# Designing an antibody against an ESAT-6-like protein

The target is an ESAT-6-like protein from Rhodococcus sp. EPR-157.

Target sequence: MGEFAVELTDIENLVVRLRDMIDAVDRIVSELDSVASAVLSQWTGSAADAYAAAHADWLTSAHDLTVEITNVRIRAQQAQSSYVDSISTNLKMLGRI

Starting antibody Fv, numbered sequentially along each chain: VH: EVQLLESGGDLIQPGGSLRLSCAASGVTLRISFMSWVRQAPGKGLEWVSIIYPDGTTYYADSVKGRFTISRDNSKNTLYLQMHSLRAEDTAVYYCARVGIRLYMDVWGKGTTVTVSS VL: DIVMTQSPSFLSASVGDRVTITCRASQGILDYLAWYQQKPGKAPKLLIQAASKLQSGVPSRFSGSGSGTEFTLTISSLQPEDFATYYCQQSLLIPATFGQGTKVEIK

Folding the sequences together gives this model.
Amino acid sequence: MGEFAVELTDIENLVVRLRDMIDAVDRIVSELDSVASAVLSQWTGSAADAYAAAHADWLTSAHDLTVEITNVRIRAQQAQSSYVDSISTNLKMLGRI
Amino acid sequence: EVQLLESGGDLIQPGGSLRLSCAASGVTLRISFMSWVRQAPGKGLEWVSIIYPDGTTYYADSVKGRFTISRDNSKNTLYLQMHSLRAEDTAVYYCARVGIRLYMDVWGKGTTVTVSS
Amino acid sequence: DIVMTQSPSFLSASVGDRVTITCRASQGILDYLAWYQQKPGKAPKLLIQAASKLQSGVPSRFSGSGSGTEFTLTISSLQPEDFATYYCQQSLLIPATFGQGTKVEIK
């Protein structure tokens, strides 16, 4: 196996790991949302409102993380397969940048 | 069990205004991504707007400047304020809960807006 | 905007048939694709997210595949309750965009 074939395999592994990272974030967020919704259905007052605000900010940040990981996935695929420039331009249009 | 129930759809003349409501139960809107999606008669689905948990909003170009998405967390209710309505705004309007990867995993039953002379 | 094109727009099939619906994106969207089912007079229902991840409570006869620009929804053995309109949706970019729909009806 030549050095070029190993490098291509490394890039392929990176792309898979980045996909797995997004899947893990999605799974964790889903579990936390379920728990948070259950707690907030029974909990009221200023402390509950503060928790809900913090949780909302965290969810927004988790979404932003998936966007950044997605940008890295696209960069890695460009190195592997000359993936089209239009994808990187369109990621800037996700409305968070 | 999660339920979303839209209301406020009506027959209105071009240039008019309406406010749609989406009452939620079993889901806490203040920690949710929420979206409006519309479907013209006999046509496909068109995304209209989204509000993020932190209050950030985005709009389709076809409604930008005319529609406003908002929510009242104390009433657990989502709104779509519509102004300068046009015939092409005629549709069934759905509210939807949206996952972190922007999929719509819970939908309301829809409310019908008809814009005609 | 990313244009989503479904094929076919219309499909006639019998109970027990294997049905395949395709969805093409105008540019690469990785695996950021969802499939929805809509029955007449009802709201859409999410079947599949992330191209291939089946939602809880969705029968295992539904499966999704693809990445990049080409995606498929497969129903391995069509049942009477599966006659509906199916939509794909990309969720990579705002605005979210849907395919025009594929109506599956009884032959």
């Amino acid at each position: 196996m030549g050095e070029f074939a190993v490098e291509l395999t490394d890039i392929e592994n990176l792309v898979v790991r980045l996909r797995d990272m997004i899947d893990a974030v999605d799974r964790i967020v889903s579990e936390l949302d379920s728990v948070a919704s259950a707690v907030l259905s029974q909990w009221t007052g200023s402390a509950a409102d503060a928790y809900a605000a913090a949780h909302a900010d965290w969810l927004t940040s988790a979404h932003d993380l998936t966007v950044e990981i997605t940008n890295v996935r696209i960069r890695a695929q460009q190195a592997q397969s000359s993936y089209v420039d239009s994808i990187s331009t369109n990621l800037k249009m996700l409305g968070r940048i | 069990e999660v339920q979303l129930l839209e209301s406020g759809g009506d027959l209105i003349q071009p240039g008019g205004s309406l406010r749609l409501s989406c009452a939620a139960s079993g889901v806490t809107l203040r920690i949710s991504f929420m979206s409006w999606v519309r479907q013209a008669p006999g046509k496909g689905l068109e995304w209209v707007s989204i509000i993020y948990p932190d209050g950030t909003t985005y709009y389709a170009d076809s409604v930008k400047g005319r529609f406003t998405i908002s929510r009242d967390n104390s009433k657990n209710t989502l709104y779509l304020q519509m102004h300068s309505l046009r015939a092409e705004d005629t549709a069934v309007y759905y509210c939807a809960r949206v996952g972190i990867r922007l999929y719509m995993d819970v939908w309301g039953k829809g409310t019908t807006v008809t814009v005609s002379s | 905007d990313i244009v989503m094109t479904q094929s076919p727009s219309f499909l006639s099939a019998s109970v027990g048939d294997r049905v395949t619906i395709t969805c093409r994106a105008s540019q690469g969207i990785l695996d950021y694709l969802a499939w929805y089912q809509q029955k007449p007079g009802k709201a859409p229902k999410l079947l599949i997210q992330a191209a291939s991840k089946l939602q809880s409570g969705v029968p295992s006869r539904f499966s999704g595949s693809g990445s990049g620009t080409e995606f498929t929804l497969t129903i391995s053995s069509l049942q009477p309750e599966d006659f509906a309109t199916y939509y794909c949706q990309q969720s990579l970019l705002i605005p979210a965009t849907f395919g025009q729909g594929t109506k599956v009806e009884i032959k």

All structures and effects here come from computation, not experiment.

## Around target His63 and Thr70

Round 1. Heavy-chain Tyr52 hydrogen-bonds to target His63 and touches Arg96; light-chain Leu30 lies against target Arg73 and Ile74. What follows from p.Tyr52His with p.Leu30Ile?

Prediction: The pair is neutral and is not kept. Ile30 preserves both contacts, while His52 only grazes His63, suggesting that the tyrosine's hydrogen bond is dispensable.

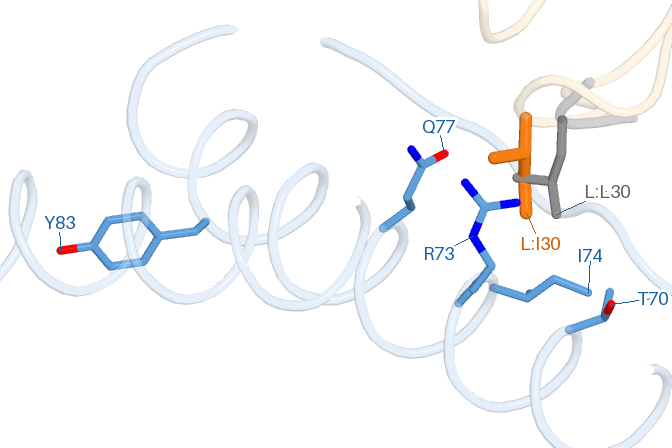
Light-chain p.Leu30Ile near target Arg73 and Ile74, with the old side chain gray, the new orange and target residues blue. In every panel, a dashed line is a polar contact in that particular model; a bond that most other predictions lack is treated as absent in the text.

Round 2. Light-chain Tyr32 touches and hydrogen-bonds to target Thr70. How does p.Tyr32His fare?

Prediction: Predicted affinity rises, making this the best design so far. His32 keeps the packing without the hydrogen bond. Heavy-chain Arg101 moves away from target Arg73, perhaps easing repulsion, but contacts with target Arg96 also vanish, so the explanation is incomplete.

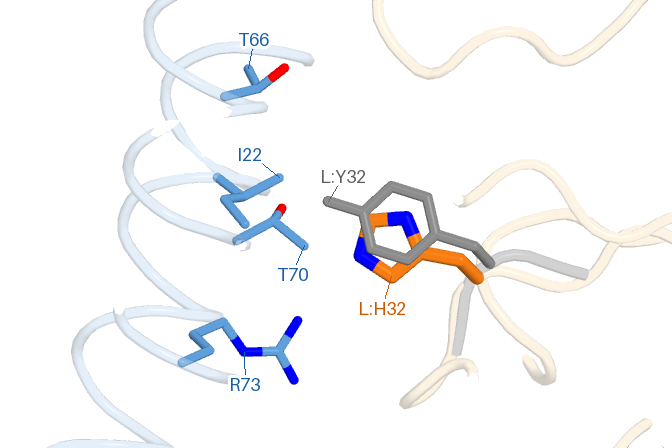
Light-chain p.Tyr32His near target Thr70 and Arg73.

## The heavy-chain loops and their neighbors

Round 3. Heavy-chain Tyr52 meets target His63, and heavy-chain Ile100 covers Val25, Asp26, Val29 and His63. What about p.Tyr52Asn with p.Ile100Val?

Prediction: The calculation strongly disfavors them. Asn52 makes no lasting contact and Val100 loses Val25, so both side chains may be too short.

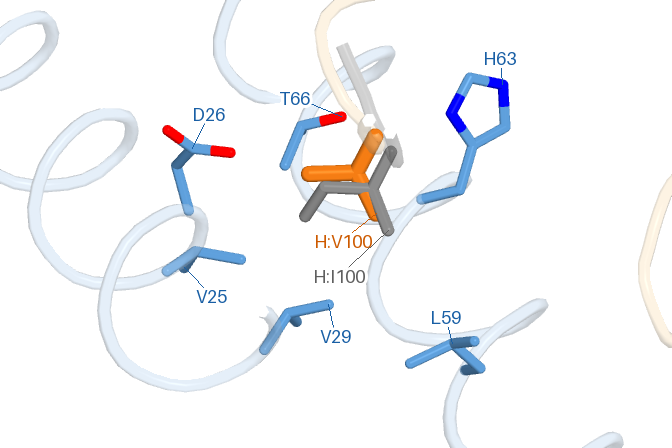
Heavy-chain p.Ile100Val near target Val25, Val29 and His63.

Round 4. At the same two heavy-chain positions flanking target His63, what do p.Tyr52Phe and p.Ile100Thr do?

Prediction: Predicted affinity falls sharply, and no reliable pose emerges. Polar threonine may suit the target's valines poorly, though neither mutation is isolated.

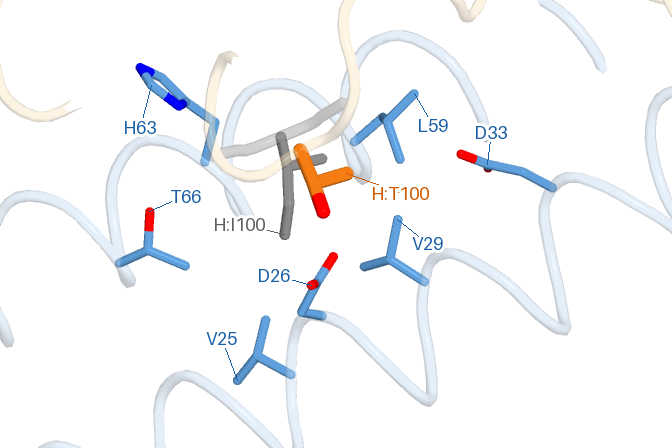
Heavy-chain p.Ile100Thr, overlaid on the earlier pose, near target Val25, Val29 and His63.

Round 5. Heavy-chain Ile31 nestles among target Ala36, Leu40, Ala52, His55 and Ala56; light-chain Leu92 brushes Thr70 and Ile74. How do p.Ile31Asn and p.Leu92Val compare?

Prediction: The calculation disfavors this pair. Val92 touches Thr70, while Asn31 reaches only His55 and Leu59, probably leaving a largely nonpolar patch underfilled.

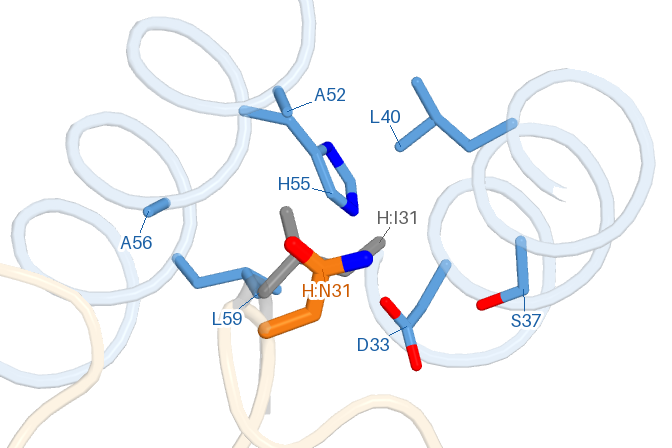
Heavy-chain p.Ile31Asn near target Leu40, His55 and Leu59.

Round 6. Heavy-chain Arg30 skims target Ala52, Ala53 and Ala56, beside the patch that heavy-chain Ile31 fills. What happens with p.Arg30Trp and p.Ile31Ser?

Prediction: Predicted affinity drops steeply. Trp30 takes over Leu40, Ala52 and His55, and Ser31 hydrogen-bonds to Asp33, apparently a poor substitute for isoleucine's fit.

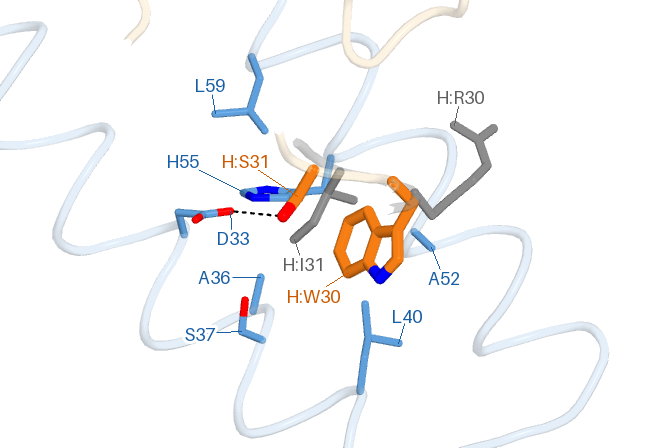
Heavy-chain p.Arg30Trp and p.Ile31Ser near target Asp33, Leu40 and His55.

Round 7. Heavy-chain Phe33 rests against target Leu59 and His63, while light-chain Leu92 grazes Thr70 and Ile74. What is the effect of p.Phe33Tyr with p.Leu92Ile?

Prediction: They are predicted to be strongly deleterious. Ile92 touches Thr70, but Tyr33 loses Leu59, perhaps because its hydroxyl is hard to accommodate.

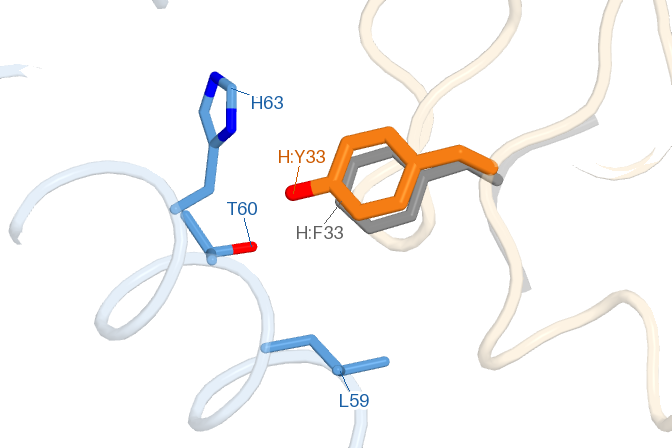
Heavy-chain p.Phe33Tyr near target Leu59 and His63.

## Along the target's helices

Round 8. Light-chain Leu30 contacts target Arg73 and Ile74. What does p.Leu30His change?

Prediction: Predicted affinity falls. His30 trades Ile74 for Gln77, suggesting that an aliphatic side chain suits this spot better.

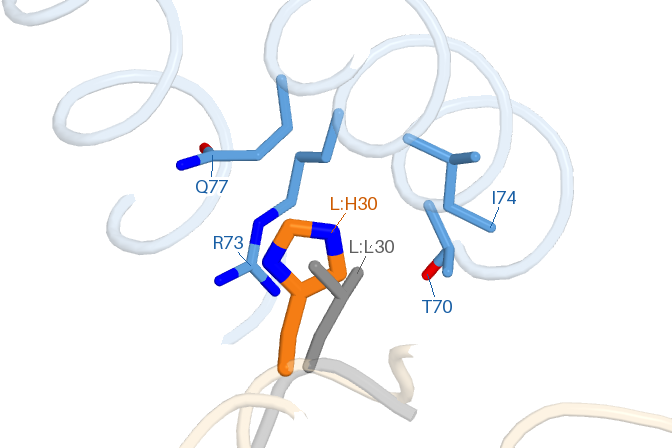
Light-chain p.Leu30His near target Arg73, Ile74 and Gln77.

Round 9. Heavy-chain Thr28 touches target Ser37 and Leu40, and heavy-chain Arg30 skims Ala52, Ala53 and Ala56. How do p.Thr28Ile and p.Arg30Lys fare?

Prediction: Predicted affinity holds steady, and neither is kept. Ile28 retains both contacts. Lys30 forms a salt bridge with target Asp49, as arginine does in several other variants, so it probably adds little.

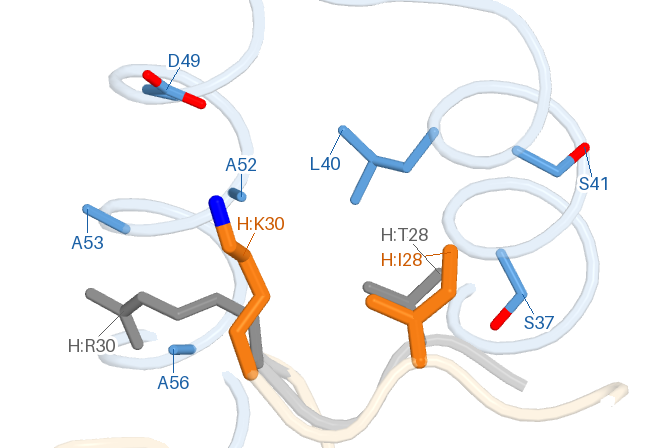
Heavy-chain p.Thr28Ile and p.Arg30Lys near target Ser37, Leu40 and Asp49.

Round 10. Heavy-chain Arg101 lies along target Ile22 and Asp26 and forms a salt bridge with Asp23. What about p.Arg101Tyr?

Prediction: The calculation disfavors it. Tyr101 gains backbone hydrogen bonds to Ile22 and Asp26 and touches Thr66, but this acidic patch seems to prefer a positive charge.

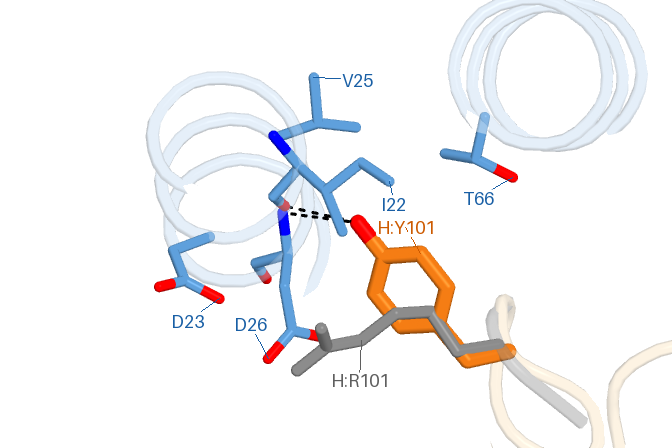
Heavy-chain p.Arg101Tyr near target Ile22, Asp23 and Asp26.

Round 11. Heavy-chain Phe33 covers target Leu59 and His63, and light-chain Asp31 pairs with Arg73. What follows from p.Phe33Ser and p.Asp31Glu?

Prediction: Predicted affinity falls sharply. Glu31 keeps the salt bridge and reaches Arg19, whereas Ser33 loses hold of the target, making the missing ring the likelier cause.

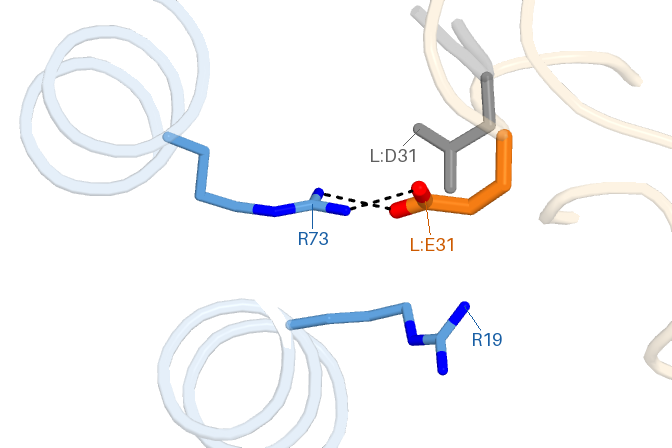
Light-chain p.Asp31Glu near target Arg19 and Arg73.

Round 12. With heavy-chain Phe33 against target Leu59 and His63, and light-chain Leu30 against Arg73 and Ile74, what do p.Phe33Leu and p.Leu30Tyr do?

Prediction: The calculation strongly disfavors them and yields no trustworthy pose. Both sites may be sensitive to shape, but the effects cannot be separated.

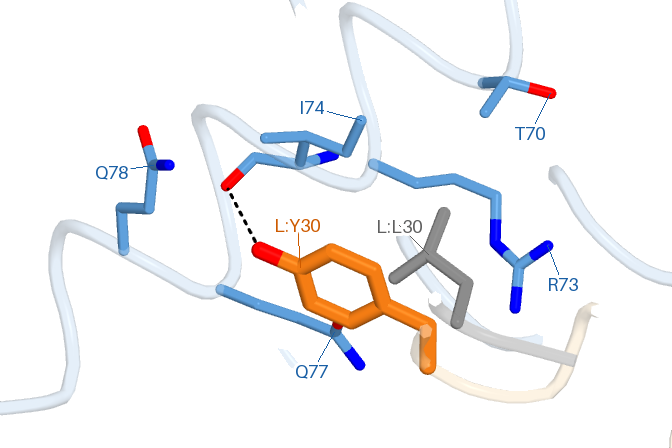
Light-chain p.Leu30Tyr near target Arg73, Ile74 and Gln77.

## CDR-H1 and the light-chain loops

Round 13. Heavy-chain Thr28 contacts target Ser37 and Leu40, and light-chain Asp31 pairs with Arg73. How does p.Thr28Ile combine with p.Asp31Glu?

Prediction: The pair is predicted to be beneficial, and both join the best design so far. Ile28 touches Ser37 and Ser41, while the longer Glu31 holds Arg73 and reaches Arg19. Either may improve packing.

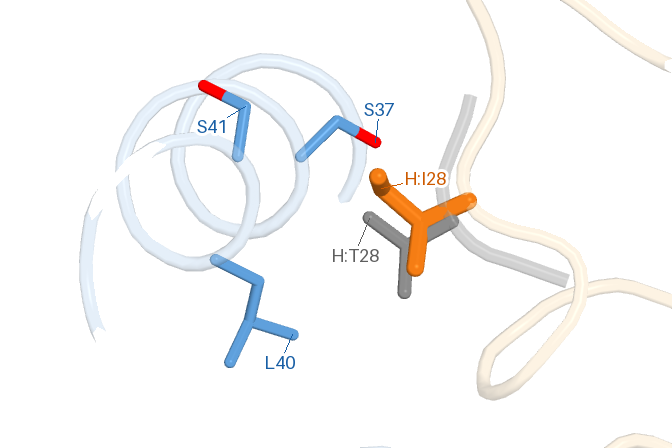
Heavy-chain p.Thr28Ile near target Ser37, Leu40 and Ser41.

Round 14. Heavy-chain Ile28 now meets target Ser37 and Ser41; light-chain Leu30 meets Arg73, Ile74 and Gln77. What happens with p.Ile28Thr and p.Leu30Arg?

Prediction: Predicted affinity drops steeply. Thr28 makes only glancing contact. Arg30 hydrogen-bonds to Gln77 but sits close to Arg73, where like charges probably repel.

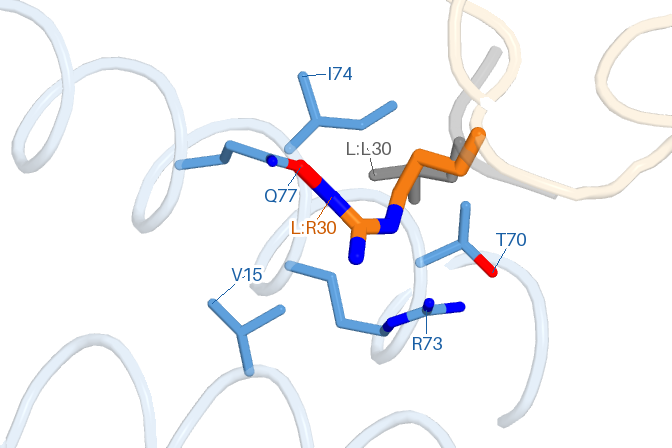
Light-chain p.Leu30Arg near target Arg73, Ile74 and Gln77.

Round 15. Light-chain Leu92 leans against target Ile74. What is the effect of p.Leu92Asp?

Prediction: It is predicted to be strongly deleterious. Asp92 loses Ile74 and only brushes Thr70, and light-chain Lys53 loses its salt bridge to target Asp23. A charge seems ill suited to this nonpolar contact.

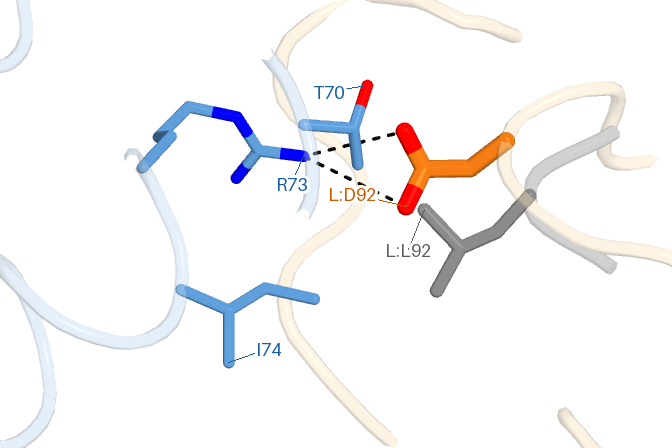
Light-chain p.Leu92Asp near target Thr70 and Ile74.

Round 16. Heavy-chain Arg30 touches target Ala52, and light-chain Glu31 engages Arg19 and Arg73. How do p.Arg30Ala and p.Glu31Asp compare?

Prediction: The calculation finds little difference, so neither is kept. Ala30 makes scant contact, and Asp31 retains only Arg73. The binder's long arginine and the contact with target Arg19 both appear optional.

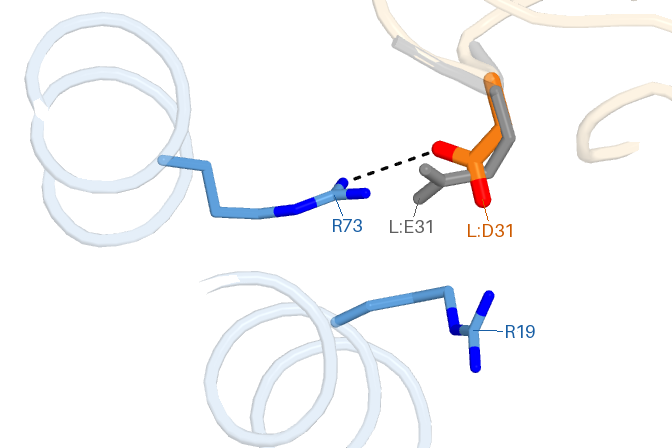
Light-chain p.Glu31Asp near target Arg19 and Arg73.

## Around target Asp26

Round 17. Heavy-chain Leu29 has no lasting target contact, and light-chain framework residue Gln49 grazes target Asp26. What do p.Leu29Ile and p.Gln49Lys do?

Prediction: The calculation favors them, and both enter the best design so far. Lys49 forms a salt bridge with Asp26, the likelier source of the gain, although an indirect effect of the noncontacting Ile29 remains possible.

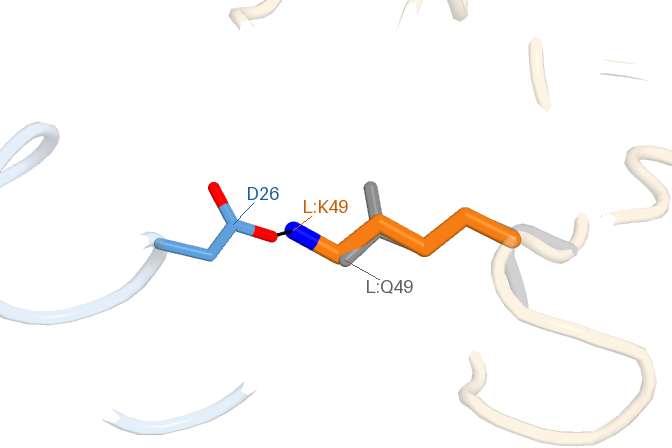
Light-chain p.Gln49Lys near target Asp26.

Round 18. Heavy-chain Ile100 contacts target Val25, Val29, Leu59 and His63; light-chain Leu93 has no steady partner on the target. What about p.Ile100Tyr with p.Leu93Glu?

Prediction: Predicted affinity barely moves, and neither is kept. Glu93 stays out of contact. Tyr100 adds Ala62, Thr66 and hydrogen bonds to Asp26, but heavy-chain Arg101 loses Ile22, Asp23 and Asp26, possibly cancelling the gain.

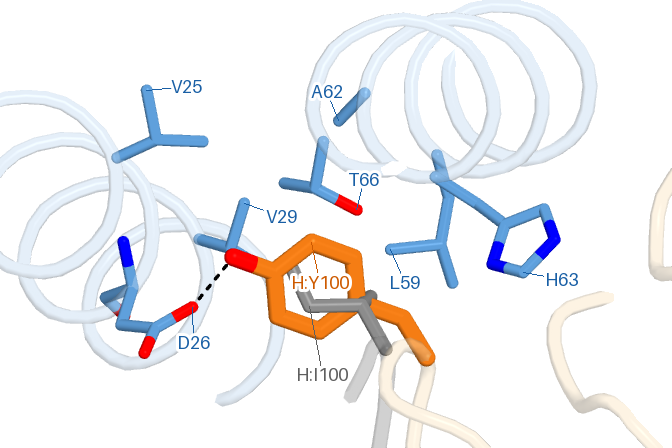
Heavy-chain p.Ile100Tyr near target Asp26, Val29 and His63.

## What this target wants

The best design comes from round 17 and carries heavy-chain p.Thr28Ile and p.Leu29Ile with light-chain p.Asp31Glu, p.Tyr32His and p.Gln49Lys. The calculation strongly favors it over the start and models its interface confidently.

Final sequence: VH: EVQLLESGGDLIQPGGSLRLSCAASGVIIRISFMSWVRQAPGKGLEWVSIIYPDGTTYYADSVKGRFTISRDNSKNTLYLQMHSLRAEDTAVYYCARVGIRLYMDVWGKGTTVTVSS VL: DIVMTQSPSFLSASVGDRVTITCRASQGILEHLAWYQQKPGKAPKLLIKAASKLQSGVPSRFSGSGSGTEFTLTISSLQPEDFATYYCQQSLLIPATFGQGTKVEIK

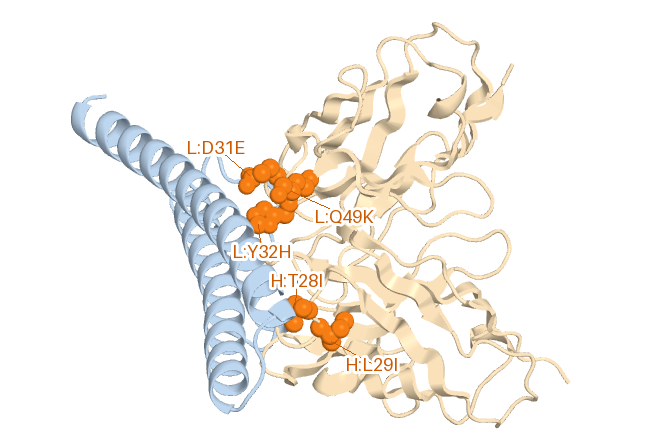
The final complex, with the target pale blue, the binder pale orange and side chains that differ from the start as orange spheres.

The predictions favor a nonpolar center: heavy-chain Ile31 by target Leu40 and Ala52, heavy-chain Phe33 over Leu59 and His63, and a large side chain at heavy-chain 100 against Val25 and Val29. This evidence comes from paired mutations. Single mutations support leucines at light-chain 30 and 92 beside target Ile74, and histidine at light-chain 32 against Thr70.

Around that center, they favor complementary charges: heavy-chain Arg101 and light-chain Lys49 and Lys53 facing target Asp23 and Asp26, and an acidic light-chain residue 31 facing Arg73. Heavy-chain 30 appears more tolerant. The calculations argue against small or polar replacements at the nonpolar sites, a positive charge beside target Arg73, and giving up packing or a salt bridge merely to add hydrogen bonds.